The target is the GIY-YIG domain of UvrABC system protein C from Haloquadratum walsbyi.

Target sequence: AEPGVYQFLEDNTVRYVGKALELRDRVRSYADPRSERIRQMVARADDIDIALTETETQALLLEANLIKRHQPRYNV

Starting nanobody binder, numbered sequentially along the chain: EVQLVESGGGLVKPGGSLRLSCAASGRTSSAFTMAWFRQAPGKEREFVSAIRGSGRTYYADSVKGRFTISRDNAKNSLYLQMNSLRAEDTAVYYCAAVLVPLSPSDPDDWLYWGQGTLVTVSS

All structures and outcomes here are computed predictions, with nothing measured in a laboratory.

Problem 1. Does binding survive S30->F intact?

Solution. Yes, predicted binding is intact, and the starting design remains the reference, the best design so far. In CDR1, serine rests against target D46. The phenylalanine variant cannot be placed reliably, so its contacts are unknown.

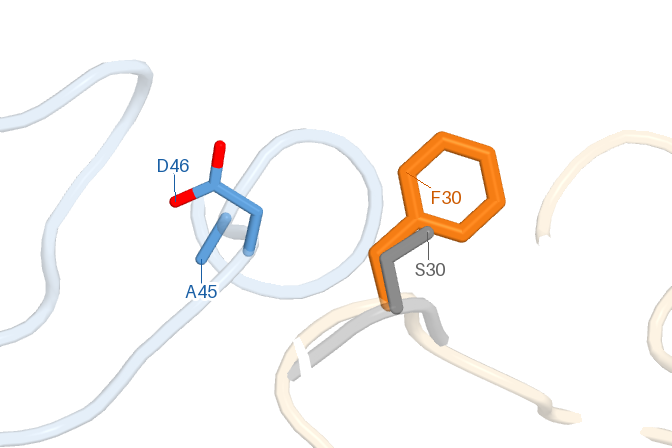
S30->F near target A45 and D46, with the old side chain gray, the new one orange and target residues blue. Each close-up shows one of several predicted models, with close polar atoms joined by dashes; the text follows the consensus of the predictions, so the two can differ.

Problem 2. Should the D108->Q variant bind worse than the reference?

Solution. No, it is expected to bind about equally, and the reference stays. This CDR3 residue hydrogen-bonds to target R28 through its backbone, which glutamine does too, so the aspartate's charge appears dispensable.

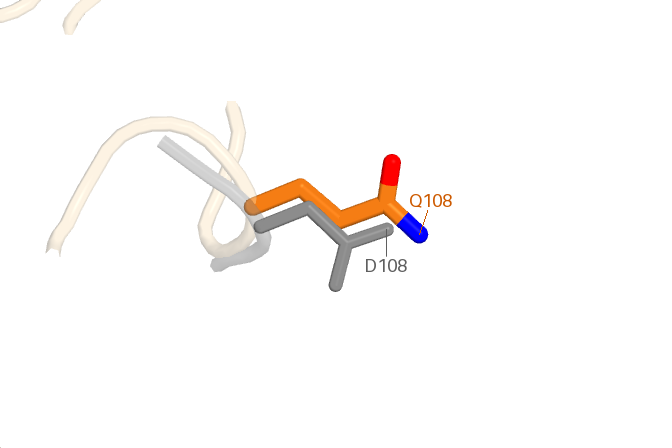
D108->Q, with no target residue near enough to draw.

Problem 3. True or false: A31->H + Y112->M changes binding very little.

Solution. False; predicted binding deteriorates, and the pair is dropped. Binder A31 in CDR1 shares a backbone hydrogen bond with target A45 and touches target A45 and I48, while binder Y112 in CDR3 meets target A31. The variant's pose is uncertain, and neither mutation can be blamed alone.

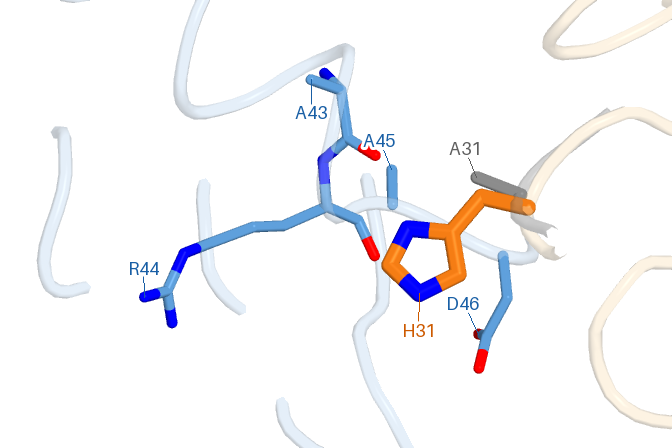
A31->H near target A43, R44, A45 and D46, with the old binder overlaid on the new pose.

Problem 4. Should A31->G + V100->F go into affinity maturation?

Solution. It is optional; modelled binding seems unaffected, and the pair is left out. Glycine removes the methyl group beside target A45 and I48. Phenylalanine enlarges a CDR3 residue that sits on the hydrophobic patch of target V27, I48 and I50. No dependable pose shows how either is accommodated.

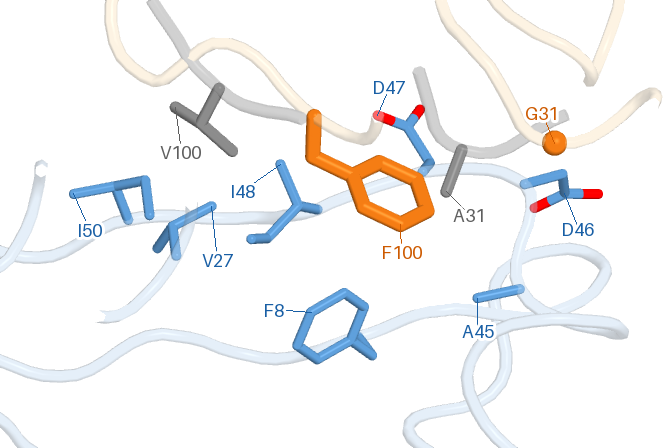
A31->G + V100->F among target residues including F8, V27, A45, I48 and I50.

Problem 5. Is binding diminished in the S54->F variant?

Solution. Yes, predicted binding is diminished, so serine stays. In CDR2, it hydrogen-bonds to target D47 and pairs backbone to backbone with target D46. A bulky ring without a hydroxyl plausibly suits this acidic spot poorly, although its placement is unresolved.

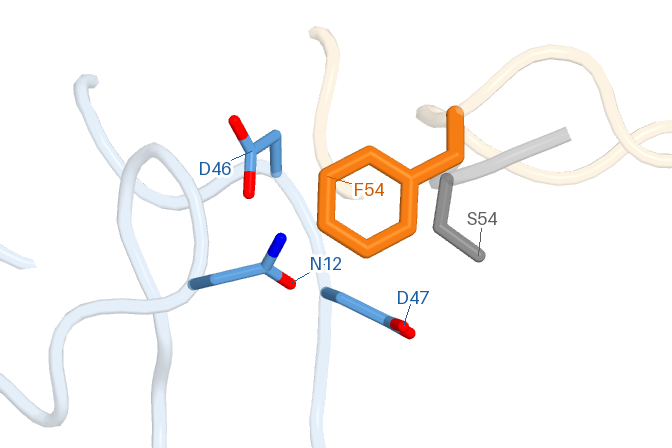
S54->F near target N12, D46 and D47.

Problem 6. Does binding come through R52->H intact?

Solution. No, it is predicted to weaken, and histidine is rejected. The CDR2 arginine forms salt bridges with target D47 and D49 and a hydrogen bond to the backbone of target I48. The variant has no trustworthy pose, but shorter, mostly neutral histidine is probably a poorer partner for these acids.

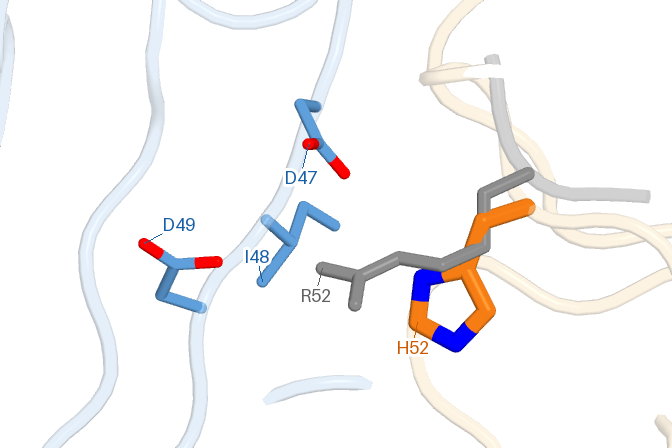
R52->H near target D47, I48 and D49.

Problem 7. Would the S30->R variant bind worse than the reference?

Solution. No, it is expected to bind slightly better and becomes the reference. Arginine keeps the contact with target D46 and adds a hydrogen bond to the backbone of target R44. That longer reach may explain the gain, as may binder R27 no longer lying near the like-charged target R39.

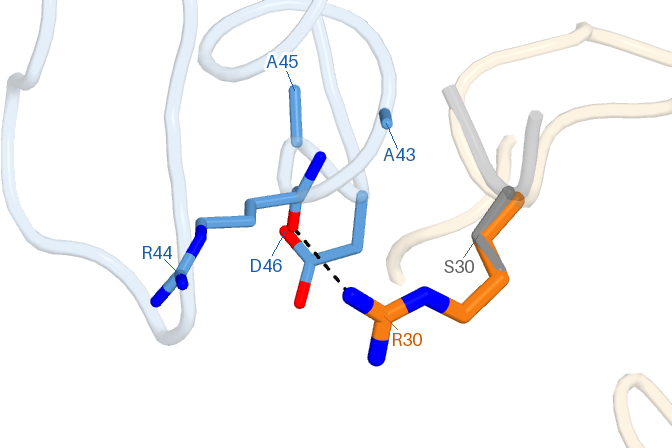
S30->R near target A43, R44, A45 and D46.

Problem 8. True or false: A31->G makes little difference to binding.

Solution. True, as predicted, and alanine stays. In the reference it nestles against target A45, D46 and I48, whereas glycine only grazes A45 and D46. Elsewhere, binder L111 gains contact with target R28. The methyl group's packing seems either minor or compensated.

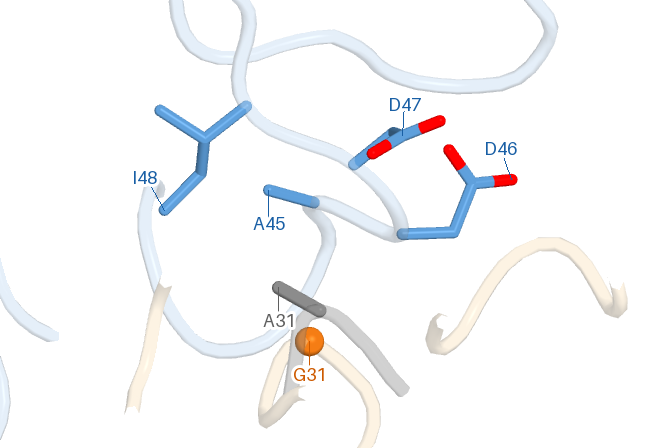
A31->G near target A45, D46, D47 and I48.

Problem 9. Does A31->I belong in affinity maturation?

Solution. It is optional; computed binding seems unchanged, and the reference stands. The pose shifts, and isoleucine holds none of alanine's contacts steadily. Binder R30 leaves the backbone of target R44 for target A31 and P33, so a similar outcome here comes from a different arrangement.

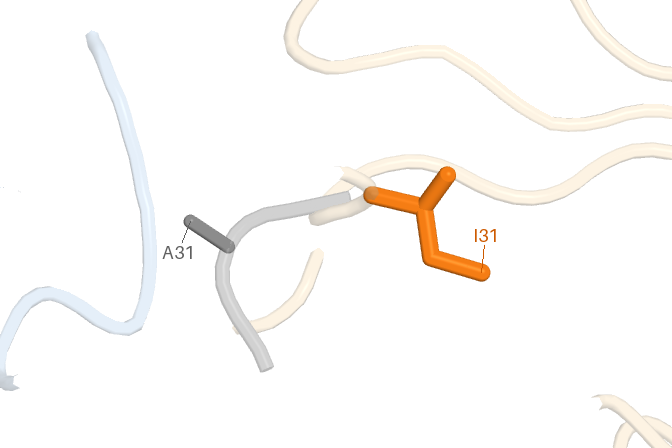
A31->I, with the old binder overlaid on the new pose and no target residue near enough to draw.

Problem 10. Is binding reduced in the G53->R variant?

Solution. Yes, predicted binding is slightly reduced, so this CDR2 glycine stays. Arginine leans on target D46, which glycine only brushes. However, binder R52 loses its salt bridge to target D49, and binder R30 moves its hydrogen bond from target R44 to A43. These disturbances may outweigh the added contact.

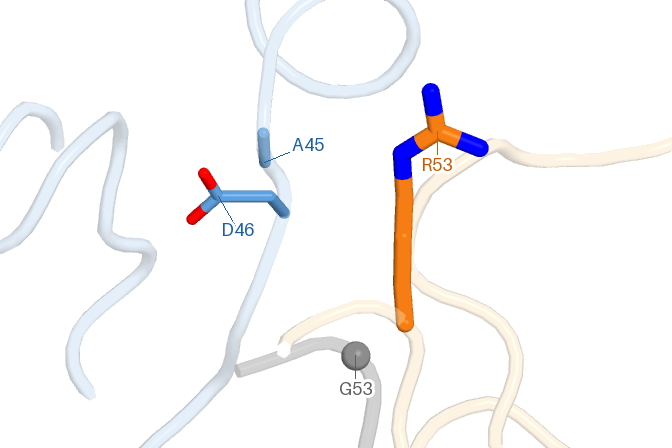
G53->R near target A45 and D46.

Problem 11. Does binding survive L102->D intact?

Solution. No, it is predicted to weaken greatly, and aspartate is discarded. The CDR3 leucine lies against target E2, R24 and I50. The variant's pose is unreliable, but a negative charge could be costly beside the target's acidic E2 and hydrophobic I50.

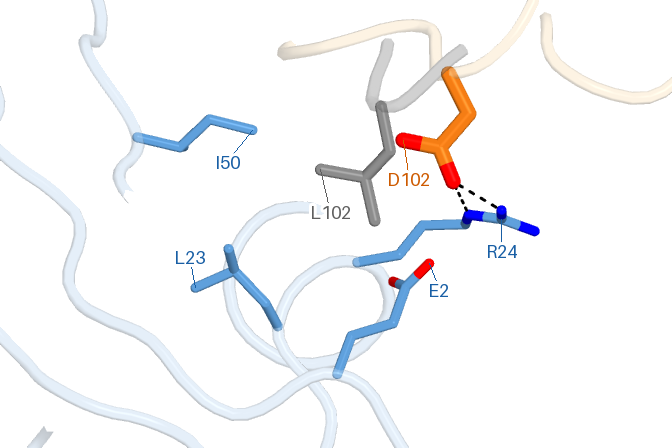
L102->D near target E2, L23, R24 and I50.

Problem 12. Should the A31->N + V100->I variant bind worse than the reference?

Solution. Yes, it is expected to bind worse, and neither mutation is kept. In the reference, the alanine touches target A45, D46 and I48, and the valine touches target V27 and I50. The new contacts cannot be established, and this trial does not separate the two effects.

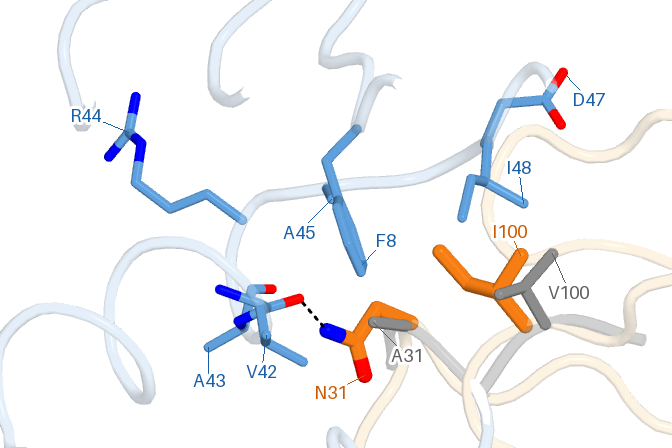
A31->N + V100->I near target residues including F8, V42, A45 and I48, with the old binder overlaid on the new pose.

Problem 13. True or false: R56->N changes binding very little.

Solution. True; predicted binding is about the same, and the reference is retained. Neither residue at this CDR2 position makes a lasting target contact, which probably explains why losing the charge matters so little.

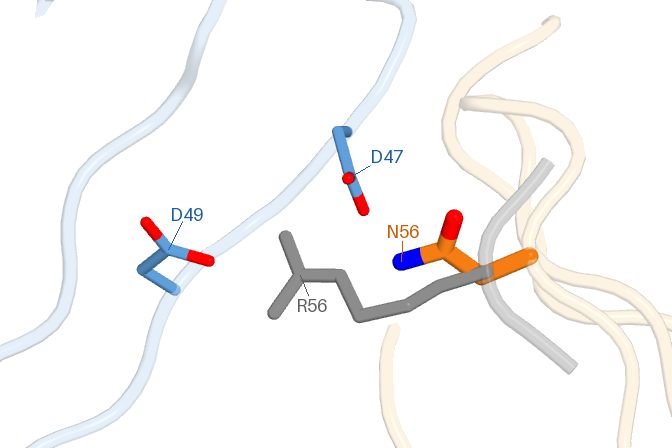
R56->N with target D47 and D49.

Problem 14. Should L111->D go into affinity maturation?

Solution. Yes; it seems to boost modelled binding and joins S30->R in the reference. The CDR3 leucine has no consistent target partner, whereas aspartate lies against target R28 and forms a salt bridge with it. This new pairing of opposite charges is the likely source of the gain.

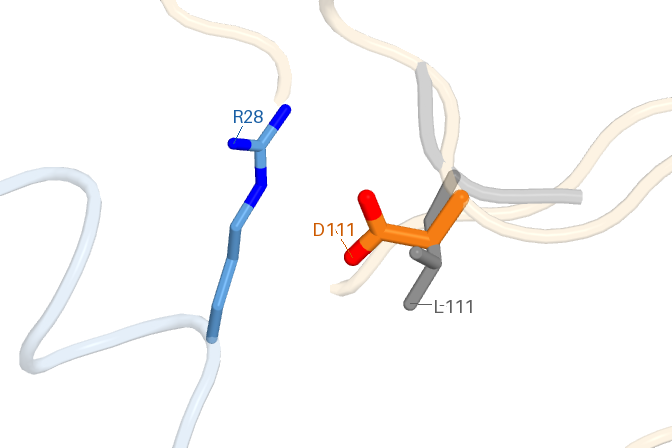
L111->D beside target R28.

Problem 15. Is binding diminished in the R52->K + L102->Q variant?

Solution. No; predicted binding is enhanced, and both mutations enter the reference. Lysine keeps arginine's packing and salt bridge with target D47 but loses the hydrogen bond to the backbone of target I48. Glutamine keeps leucine's contact with target I50 but not with R24. These losses do not explain the gain, and this trial alone credits neither mutation.

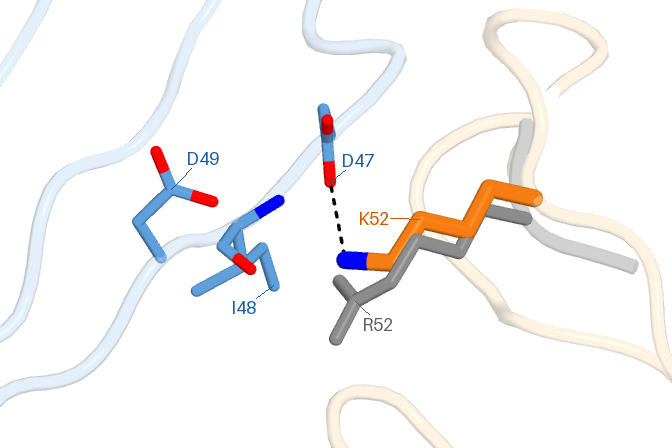
R52->K near target D47, I48 and D49.

Problem 16. Does binding come through Q102->L intact?

Solution. No, it is predicted to weaken, so glutamine stays. Leucine touches target I50, as glutamine does, and regains target R24, while CDR1 also picks up contacts. This reversal isolates a benefit from glutamine, though the contacts do not reveal why.

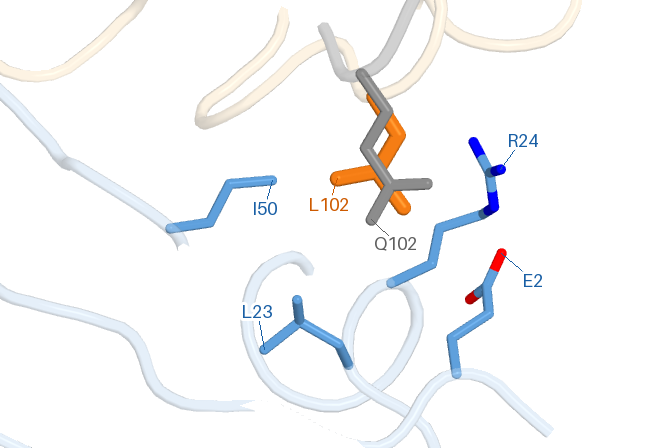
Q102->L near target E2, L23, R24 and I50.

Problem 17. Would the A31->I + Q102->I variant bind worse than the reference?

Solution. No, predicted binding is about the same, and the pair is not adopted. Binder position 31 extends its packing from target A45 to D46, D47 and I48, and position 102 from target I50 to L23, R24 and L52. Losses elsewhere, including the hydrogen bond from binder S29 to target V42, may offset the broader packing.

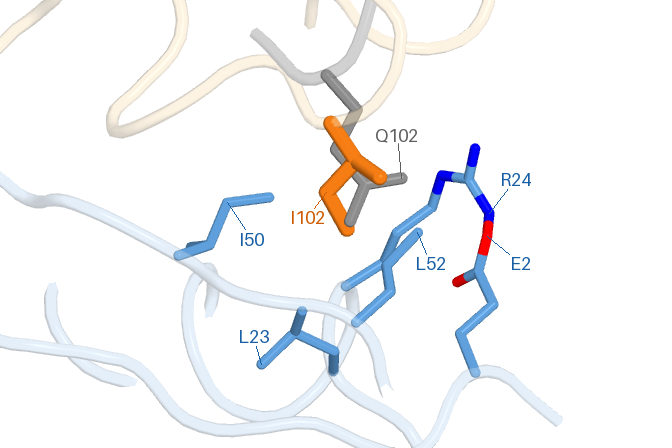
Q102->I near target E2, L23, R24, I50 and L52.

Problem 18. True or false: V100->I makes little difference to binding.

Solution. False; computed binding deteriorates, and valine stays. Both side chains sit on target V27, I48 and I50, but with isoleucine, binder Q102 loses touch with target I50. The cause may be local shape more than size, since the larger phenylalanine is tolerated alongside A31->G in trial 4.

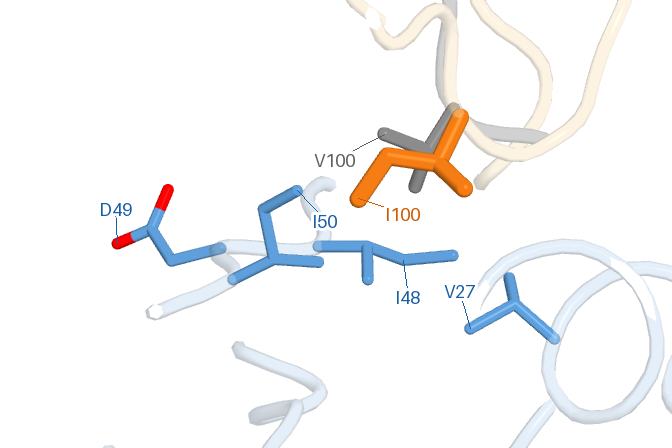
V100->I near target V27, I48, D49 and I50.

Problem 19. Does K52->R belong in affinity maturation?

Solution. No; it seems to undermine predicted binding severely, so lysine stays. Arginine keeps the salt bridge to target D47, adds another to D49 and hydrogen-bonds to the backbone of target I48. Yet binder L99, V100 and Q102 lose contact with target V27, I48 and I50, respectively, and binder R27 approaches the like-charged target R39. Arginine's local gains may come at the expense of CDR3 packing.

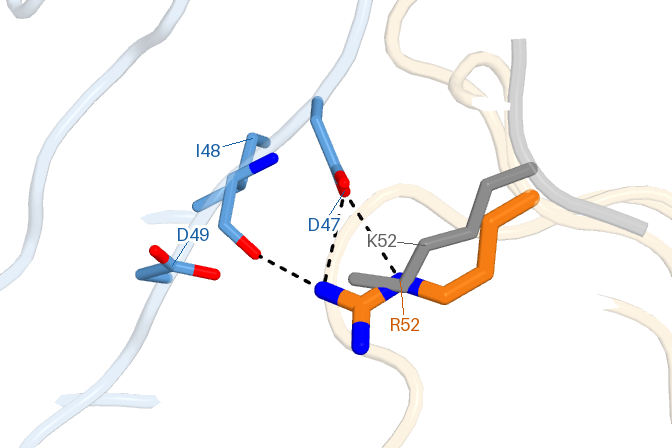
K52->R near target D47, I48 and D49.

The best design overall is the reference from trial 15, carrying S30->R + R52->K + L102->Q + L111->D. It is predicted to bind far better than the starting design, with moderate confidence in the modelled interface.

Final sequence: EVQLVESGGGLVKPGGSLRLSCAASGRTSRAFTMAWFRQAPGKEREFVSAIKGSGRTYYADSVKGRFTISRDNAKNSLYLQMNSLRAEDTAVYYCAAVLVPQSPSDPDDWDYWGQGTLVTVSS

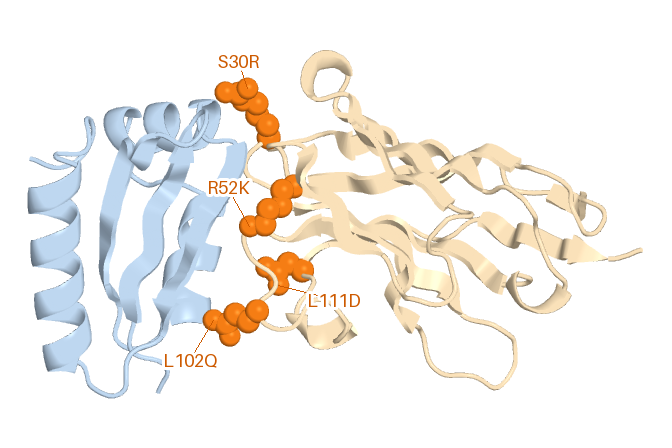
The whole final complex, with the target pale blue, the binder pale orange and the side chains that differ from the start as orange spheres.

What does this target want from a binder? The predictions favor a hydrophobic centre flanked by matched charges. In CDR3, binder L99 covers target V27, Y30, A31 and I48, while binder V100 covers target V27, I48 and I50. Acidic side chains suit the target's helical arginines, with binder D109 pairing with target R24 and binder D111 with target R28. At binder position 102, beside target I50, neutral, polar glutamine is preferred to leucine.

In CDR2, the predictions favor a positive charge at position 52 facing target D47, with lysine well ahead of arginine in the final design, and a small serine at 54, whose backbone pairs with target D46. In CDR1, binder S29, R30 and A31 hydrogen-bond to the target backbone at V42, R44 and A45, respectively, and binder R27 forms a salt bridge with target D32. Binder positions 56 and 108 tolerate the neutral replacements tried, and position 31 accepts glycine or isoleucine without gain.

The predictions argue most strongly against aspartate at binder position 102 and a return to arginine at 52. They also disfavor histidine at 52, phenylalanine at 54, isoleucine at 100 and, slightly, arginine at 53. Extra contacts at a mutated residue do not reliably improve predicted binding, so each mutation is best judged by what happens across the whole interface.